Interviewer: What is the target, and which part of it matters here?

Designer: It is a DUF4164 family protein from Gammaproteobacteria, possibly one domain of it. The site lies mostly on helices, between Arg10 and Arg61, with Leu33 and Ala34 in a loop. It is crowded with charge: arginines and lysines sit among aspartates and glutamates, with a few small or greasy patches between. All structures and binding effects discussed here come from computation, not from experiment.

Interviewer: Here are the sequences, with each antibody chain numbered straight through from its first residue.
Target: MSNDTLDKLREELDDLGERLKRERDELQVKLNLAKLEAREEWDEAEHKWEHFRAKAARVGREAGEASKEVGAAARLLAEEVKEAYRRIRRLL
Starting antibody: VH: EVQLVESGGGLVQPGGSLRLSCATSGYTYSNYDFHWMRQAPGKGLEWVAGINTFLGFPSHNQRFMDRFTISVDKSTSTAYMQMNSLRAEDTAVYYCARKDEYDPLTEPGDMYVWGQGTLVTVSS VL: DIQMTQSPSSLSASVGDRVTITCRASQDVDDFVNWYQQKPGKAPKLLIYYDDLLQSGVPSRFSGSGSGTDYTLTISSLQPEDFATYYCQQSNRKPYTFGQGTKVEIK
The first variant has four replacements: heavy-chain proline 104 to aspartate, and light-chain tyrosine 50 to threonine, aspartate 51 to glutamate and serine 91 to tyrosine. What do the old residues touch?

Designer: That is unknown, because the starting antibody has no reliable modelled pose. All four sit in binding loops. Together the replacements are predicted to weaken binding, so the start remains the best design so far. The variant has no reliable pose either, so contacts cannot explain the result.

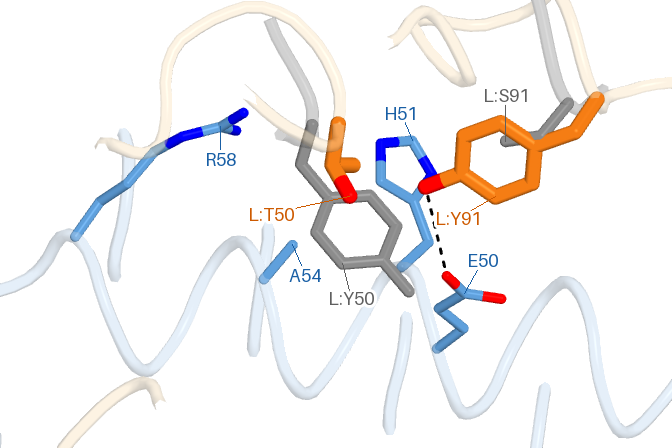
Light-chain tyrosine 50 to threonine and serine 91 to tyrosine near Glu50, His51, Ala54 and Arg58, with old side chains gray, new ones orange and target residues blue. In every panel, a dashed line is a polar contact in that particular model; the text counts only contacts that most of the models share.

Interviewer: Next, heavy-chain leucine 55 to threonine, in the second loop, and lysine 99 to arginine, in the third.

Designer: The old contacts are again unknown. Predicted affinity is higher, and both replacements are carried forward. A dependable pose now appears: Thr55 rests against target Gln28, and Arg99 forms a salt bridge with target Glu50. A positive side chain plausibly suits that glutamate, though the pair shares the credit.

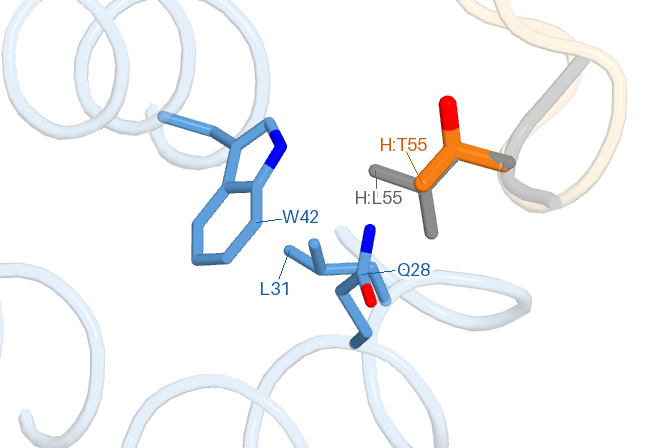
Heavy-chain leucine 55 to threonine, near target Gln28, Leu31 and Trp42.

Interviewer: Then heavy-chain glutamate 101 to tyrosine, with light-chain tyrosine 50 to methionine?

Designer: Glu101 has a salt bridge with target Arg24, while light-chain Tyr50 lies against Ala54 and Arg58. The variant is predicted to be deleterious and is dropped. Its pose is unreliable, but tyrosine cannot replace glutamate's negative charge, which may be part of the reason.

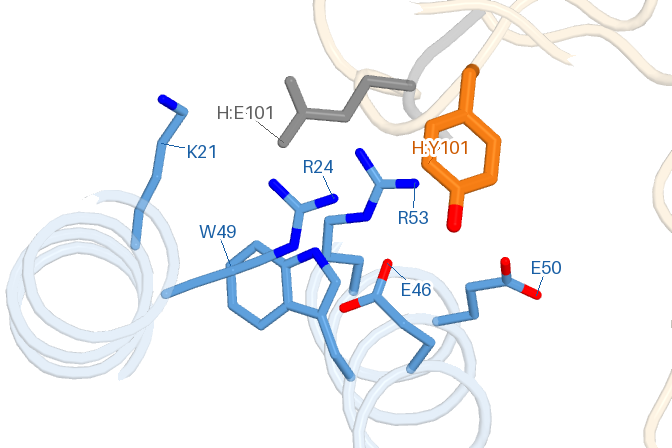
Heavy-chain glutamate 101 to tyrosine, near target Lys21, Arg24, Glu46, Trp49, Glu50 and Arg53.

Interviewer: Four heavy-chain replacements follow: phenylalanine 54 to leucine, threonine 55 to leucine, proline 58 to alanine and methionine 111 to leucine.

Designer: Phe54 covers target Gln28 and Val29, and Thr55 also meets Gln28. Pro58 and Met111 have no steady contact. Predicted affinity is lower, so the best design so far stands. No reliable pose shows what changes; losing the aromatic ring at 54 and the polar group at 55 may both matter.

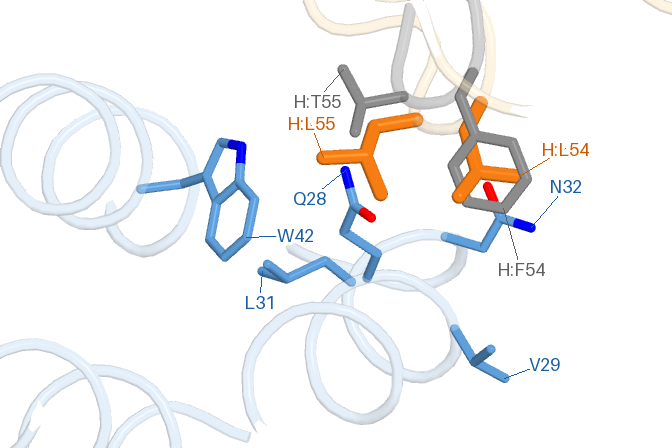
Heavy-chain phenylalanine 54 to leucine and threonine 55 to leucine, near target Gln28, Val29, Leu31, Asn32 and Trp42.

Interviewer: What about the light chain alone: phenylalanine 32 to tyrosine in the first loop and aspartate 52 to arginine in the second?

Designer: Phe32 sits against target His51, and Asp52 forms salt bridges with Arg58 and Arg61. This pair is predicted to weaken binding and is not kept. The new pose is unreliable, but arginine 52 would bring positive charge towards two target arginines, a likely source of repulsion.

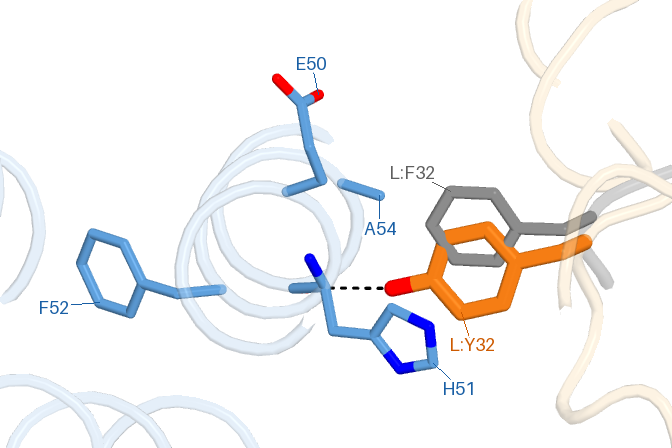
Light-chain phenylalanine 32 to tyrosine, near target Glu50, His51, Phe52 and Ala54.

Interviewer: Now heavy-chain glutamate 101 to aspartate and tyrosine 102 to glutamine, plus light-chain tyrosine 50 to alanine and aspartate 51 to glycine.

Designer: Glu101 pairs with target Arg24, and Tyr102 leans on Glu50. In the light chain, Tyr50 covers Ala54 and Arg58, while Asp51 has a salt bridge with Arg58. The set is predicted to be deleterious, leaving the best design so far unchanged. Without a trustworthy pose, the loss cannot be assigned; removing Asp51's charge and Tyr50's ring are plausible contributors.

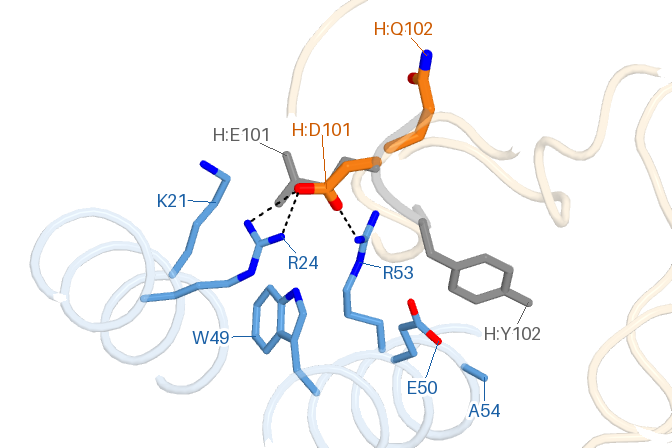
Heavy-chain glutamate 101 to aspartate and tyrosine 102 to glutamine, near target Lys21, Arg24, Trp49, Glu50, Arg53 and Ala54.

Interviewer: Heavy-chain phenylalanine 57 to isoleucine comes next, with light-chain tyrosine 50 to lysine and arginine 93 to isoleucine.

Designer: Phe57 reaches target Leu31, Arg39 and Trp42. Light-chain Tyr50 touches Ala54 and Arg58, and Arg93 pairs with Glu44 and lies on His47. The outcome is predicted to be neutral, and nothing is carried forward. In a shifted pose, Ile57 keeps only Arg39, Ile93 loses its contacts, and Lys50 gains a salt bridge with Glu50. That new charge pair may offset the losses.

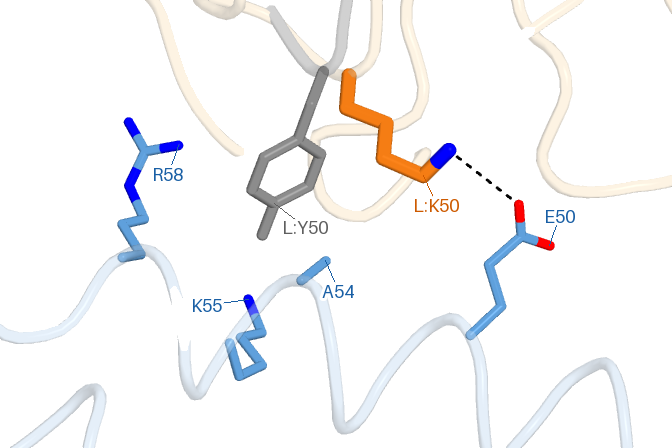
Light-chain tyrosine 50 to lysine, near target Glu50, Ala54, Lys55 and Arg58.

Interviewer: Staying in the second heavy-chain loop: asparagine 52 to isoleucine, phenylalanine 54 to methionine and phenylalanine 57 to tyrosine.

Designer: Asn52 has slight contact with target Gln28. Phe54 covers Gln28 and Val29; Phe57 meets Leu31, Arg39 and Trp42. Predicted affinity is lower, and the variant is set aside. There is no reliable new pose. Isoleucine's lack of a polar group beside Gln28 is one possible cause among three changes.

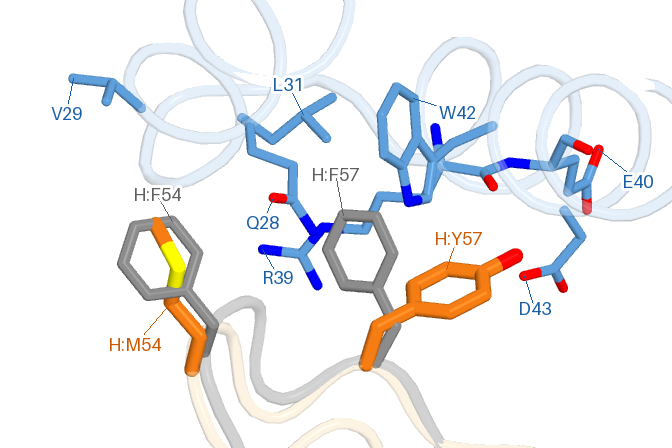
Heavy-chain phenylalanine 54 to methionine and phenylalanine 57 to tyrosine, laid onto the earlier design's pose, near target Gln28, Val29, Leu31, Arg39, Glu40, Trp42 and Asp43.

Interviewer: Can charge replace the ring? Heavy-chain phenylalanine 54 to arginine is joined by aspartate 103 to glutamate and light-chain aspartate 52 to glutamate.

Designer: Phe54 lies on target Gln28 and Val29, Asp103 pairs with Arg53, and light-chain Asp52 pairs with Arg58 and Arg61. Binding is predicted to stay about the same, so the best design so far is retained. Arg54 gains a salt bridge with Asp25 and a hydrogen bond to Gln28. However, Glu103 loses its partner, and light-chain Glu52 keeps Arg58 but comes near Glu62. Gains and losses may balance.

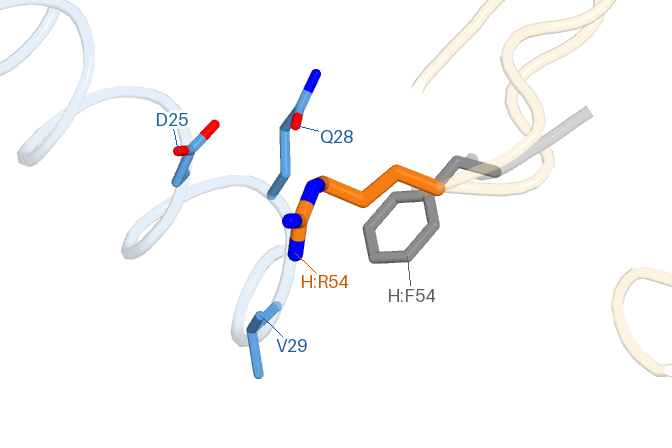
Heavy-chain phenylalanine 54 to arginine, near target Asp25, Gln28 and Val29.

Interviewer: Then heavy-chain threonine 55 to asparagine and leucine 105 to tyrosine.

Designer: Thr55 rests on target Gln28, and Leu105 on Ala57. This variant is also predicted to be neutral and is not adopted. Asn55 makes only light contact with Gln28 and Trp42, while Tyr105 has no steady contact. Elsewhere Asp103 loses Arg53, but Glu107 gains a salt bridge with Arg61, which may compensate.

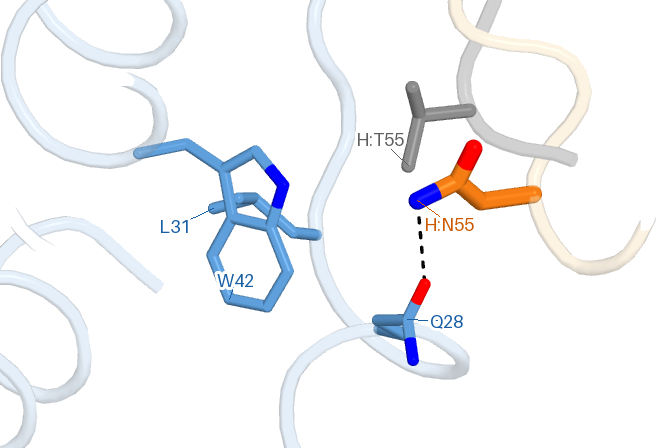
Heavy-chain threonine 55 to asparagine, near target Gln28, Leu31 and Trp42.

Interviewer: Heavy-chain glutamate 101 to aspartate returns, now with light-chain aspartate 30 to glutamate and asparagine 92 to tyrosine.

Designer: Glu101 pairs with target Arg24. Light-chain Asp30 engages His51 and Lys55, and Asn92 bonds to His47 through its backbone and to His51. Predicted affinity is much higher, and all three replacements are carried forward. The pose shifts: Asp101 now pairs with Lys21, Glu30 keeps a hydrogen bond to His51, and Tyr92 adds ring contact with His47 while keeping the backbone bond. That aromatic contact may help, but the three changes cannot be separated.

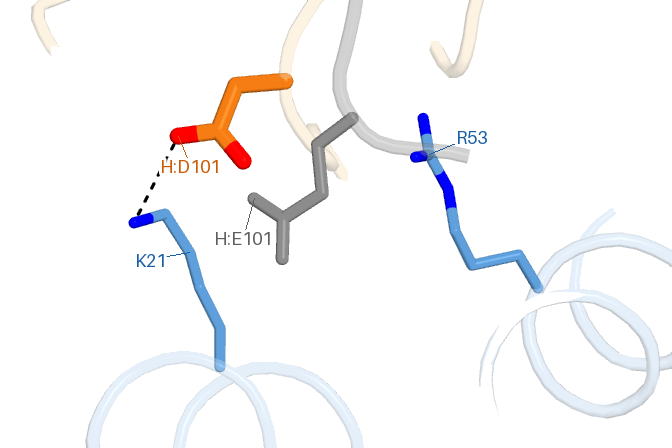
Heavy-chain glutamate 101 to aspartate, near target Lys21 and Arg53, with the old binder laid onto the new pose.

Interviewer: From that design, four heavy-chain replacements: threonine 55 to serine, aspartate 101 to glutamate, tyrosine 102 to phenylalanine and leucine 105 to proline.

Designer: Thr55 rests on target Gln28 and Asp101 pairs with Lys21. Tyr102 spans Gly17, Glu18, Lys21, Trp49 and Arg53, whereas Leu105 has no steady contact. The set is predicted to strengthen binding, and all four are carried forward. Glu101 returns to Arg24, and Pro105 meets Asp14 and Phe52, with a backbone hydrogen bond to Ala57. Phe102 loses its steady contacts and Ser55 has only slight ones, so the new contacts at 105 are a likelier source of gain.

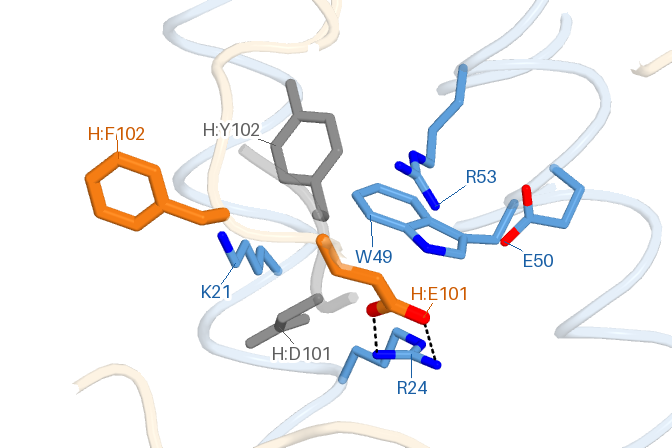
Heavy-chain aspartate 101 to glutamate and tyrosine 102 to phenylalanine, near target Lys21, Arg24, Trp49, Glu50 and Arg53, with the old binder laid onto the new pose.

Interviewer: How does that design take heavy-chain phenylalanine 57 to methionine, arginine 99 to glutamate and threonine 106 to asparagine?

Designer: Phe57 touches target Leu33, Ala34 and Arg39; Arg99 pairs with Glu50. Thr106 nestles against Arg10, Leu13, Asp14 and Ala56 and hydrogen-bonds to Asp14. The variant is predicted to be strongly deleterious and is rejected. Met57 still finds Leu31, Asn32 and Arg39, and Asn106 keeps a hydrogen bond to Asp14 but loses the surrounding contact. Glu99 loses the salt bridge, probably because it now shares Glu50's negative charge.

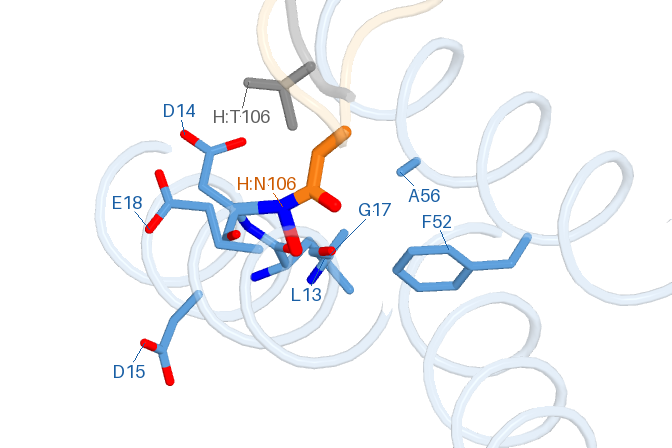
Heavy-chain threonine 106 to asparagine, near target Leu13, Asp14, Asp15, Gly17, Glu18, Phe52 and Ala56, with the old binder laid onto the new pose.

Interviewer: A subtler pair: heavy-chain methionine 111 to phenylalanine and light-chain tyrosine 92 to phenylalanine.

Designer: Met111 has no steady target contact. Tyr92 lies on target His47 and bonds to it through its backbone. Predicted affinity is much lower, so the best design so far stays. Phe92 keeps the ring contact but loses the backbone bond, and heavy-chain Glu101 loses Arg24. Those losses fit the direction, but the contacts do not fully explain its size.

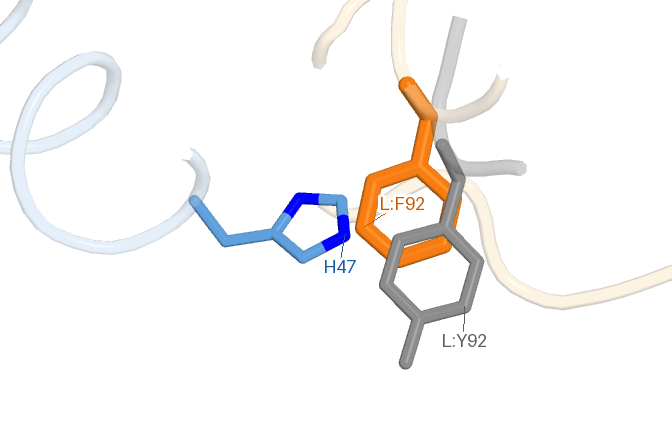
Light-chain tyrosine 92 to phenylalanine, near target His47.

Interviewer: And heavy-chain glutamate 101 to alanine, with light-chain aspartate 52 to leucine and tyrosine 92 to tryptophan?

Designer: Glu101 pairs with target Arg24, light-chain Asp52 pairs with Arg58, and Tyr92 holds His47. The trio is predicted to weaken binding greatly and is discarded. Trp92 covers His47 and His51 without the backbone bond, and Leu52 lies against Arg58, Arg61 and Glu62. Two salt bridges disappear because alanine and leucine carry no charge, a probable part of the cost.

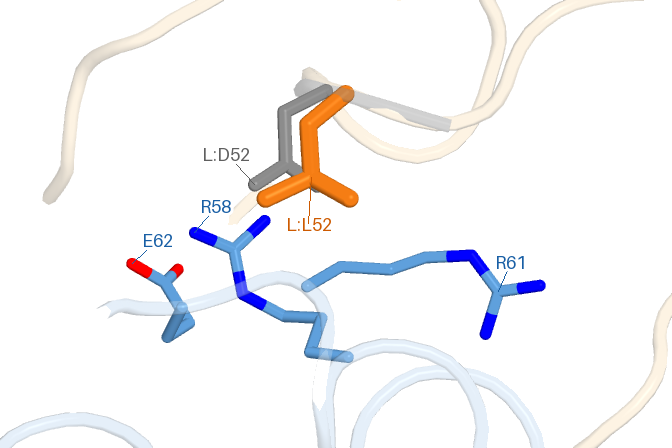
Light-chain aspartate 52 to leucine, near target Arg58, Arg61 and Glu62, with the old binder laid onto the new pose.

Interviewer: Three heavy-chain replacements now: asparagine 31 to isoleucine in the first loop, arginine 99 to histidine and glutamate 101 to serine.

Designer: Asn31 hydrogen-bonds to target Asp25 and Gln28, Arg99 pairs with Glu50, and Glu101 with Arg24. Predicted affinity falls, and none is kept. Ile31 merely rests on Asp25, while His99 and Ser101 make only faint contacts. Lost polar and charged interactions probably explain the direction, without singling out one position.

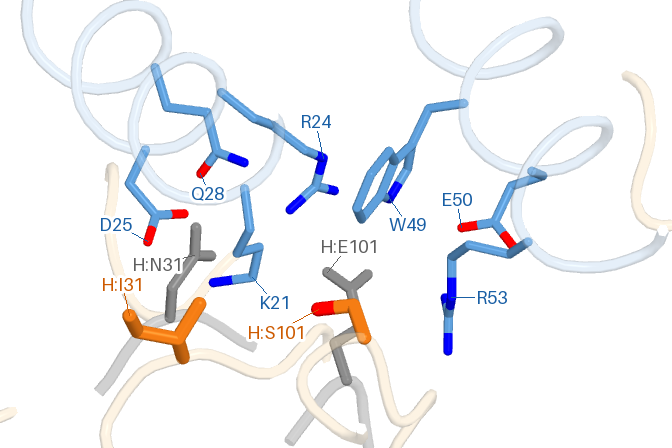
Heavy-chain asparagine 31 to isoleucine and glutamate 101 to serine, near target Lys21, Arg24, Asp25, Gln28, Trp49, Glu50 and Arg53.

Interviewer: Next, heavy-chain phenylalanine 54 to serine, proline 105 to lysine and threonine 106 to arginine.

Designer: Phe54 covers target Asp25, Gln28 and Val29. Pro105 meets Asp14, Phe52 and Ala57, and Thr106 is set among Arg10, Leu13, Asp14 and Ala56. Together the changes are predicted to be highly deleterious, and the best design so far survives. Ser54 keeps a trace of contact with Asp25; Lys105 and Arg106 hold nothing steadily. The larger, charged side chains may fit poorly where proline and threonine sat.

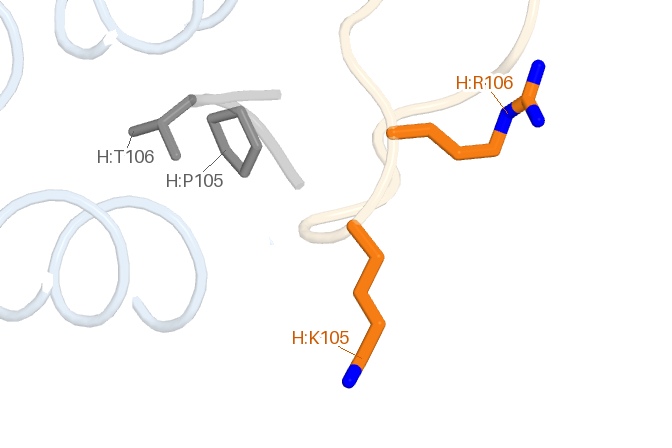
Heavy-chain proline 105 to lysine and threonine 106 to arginine, with the old binder laid onto the new pose and no target residue close enough to be drawn.

Interviewer: And heavy-chain tyrosine 29 to asparagine, arginine 99 to lysine and proline 105 to valine?

Designer: Tyr29 lies on target Lys21 and hydrogen-bonds to Asp25, Arg99 pairs with Glu50, and Pro105 meets Asp14, Phe52 and Ala57. The variant is predicted to be deleterious and is not carried forward. Lys99 preserves the salt bridge, but Asn29 and Val105 have no steady contact, and Thr106 loses part of its hold. Losing tyrosine's ring is a plausible contributor.

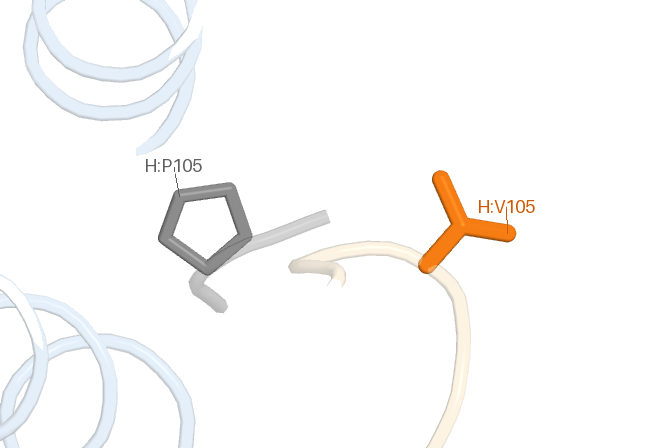
Heavy-chain proline 105 to valine, with the old binder laid onto the new pose and no target residue close enough to be drawn.

Interviewer: So which design finishes as the best?

Designer: The one carrying heavy-chain Ser55, Arg99, Phe102 and Pro105 with light-chain Glu30 and Tyr92; heavy-chain 101 is glutamate, as at the start. Its predicted affinity is much higher than the starting antibody's, and its modelled interface is confident.
Final design: VH: EVQLVESGGGLVQPGGSLRLSCATSGYTYSNYDFHWMRQAPGKGLEWVAGINTFSGFPSHNQRFMDRFTISVDKSTSTAYMQMNSLRAEDTAVYYCARRDEFDPPTEPGDMYVWGQGTLVTVSS VL: DIQMTQSPSSLSASVGDRVTITCRASQDVEDFVNWYQQKPGKAPKLLIYYDDLLQSGVPSRFSGSGSGTDYTLTISSLQPEDFATYYCQQSYRKPYTFGQGTKVEIK

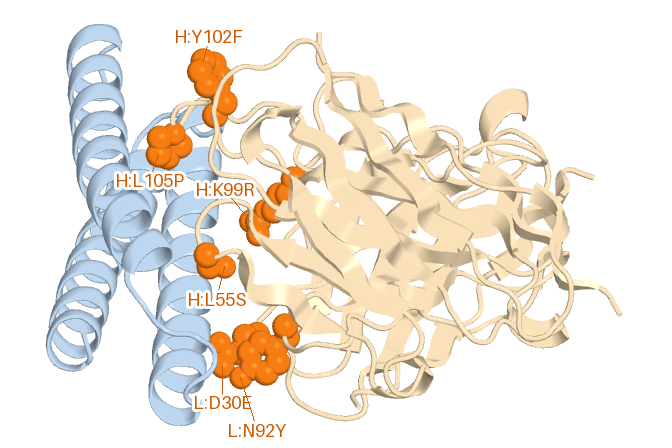
The whole final complex, with the target pale blue, the binder pale orange and side chains that differ from the start shown as orange spheres.

Interviewer: What does this target want from a binder?

Designer: The predictions favor matching its charges. In the heavy chain, position 99 wants a positive side chain for Glu50, and 101 a negative one for Arg24 or Lys21; whether glutamate or aspartate is better at 101 stays unsettled. Light-chain 52 favors aspartate facing Arg58. Glutamate there appears only in a neutral variant, while arginine and leucine appear only in weaker ones.

Around Gln28, the predictions favor polar Asn31 and Asn52, a small polar residue at 55, and Phe54. Arginine at 54 is tolerated within a neutral variant. Phe57 suits the Leu33, Ala34 and Arg39 patch, though isoleucine also appears in a neutral variant. Near Asp14, keep Pro105 and the compact, polar Thr106. In the light chain, Tyr92 serves His47, and Glu30 reaches His51.

Avoid like charges facing each other, greasy replacements for polar contacts, and bulky charged groups at 105 and 106. Most of these replacements were made in groups, so each position's own share remains uncertain.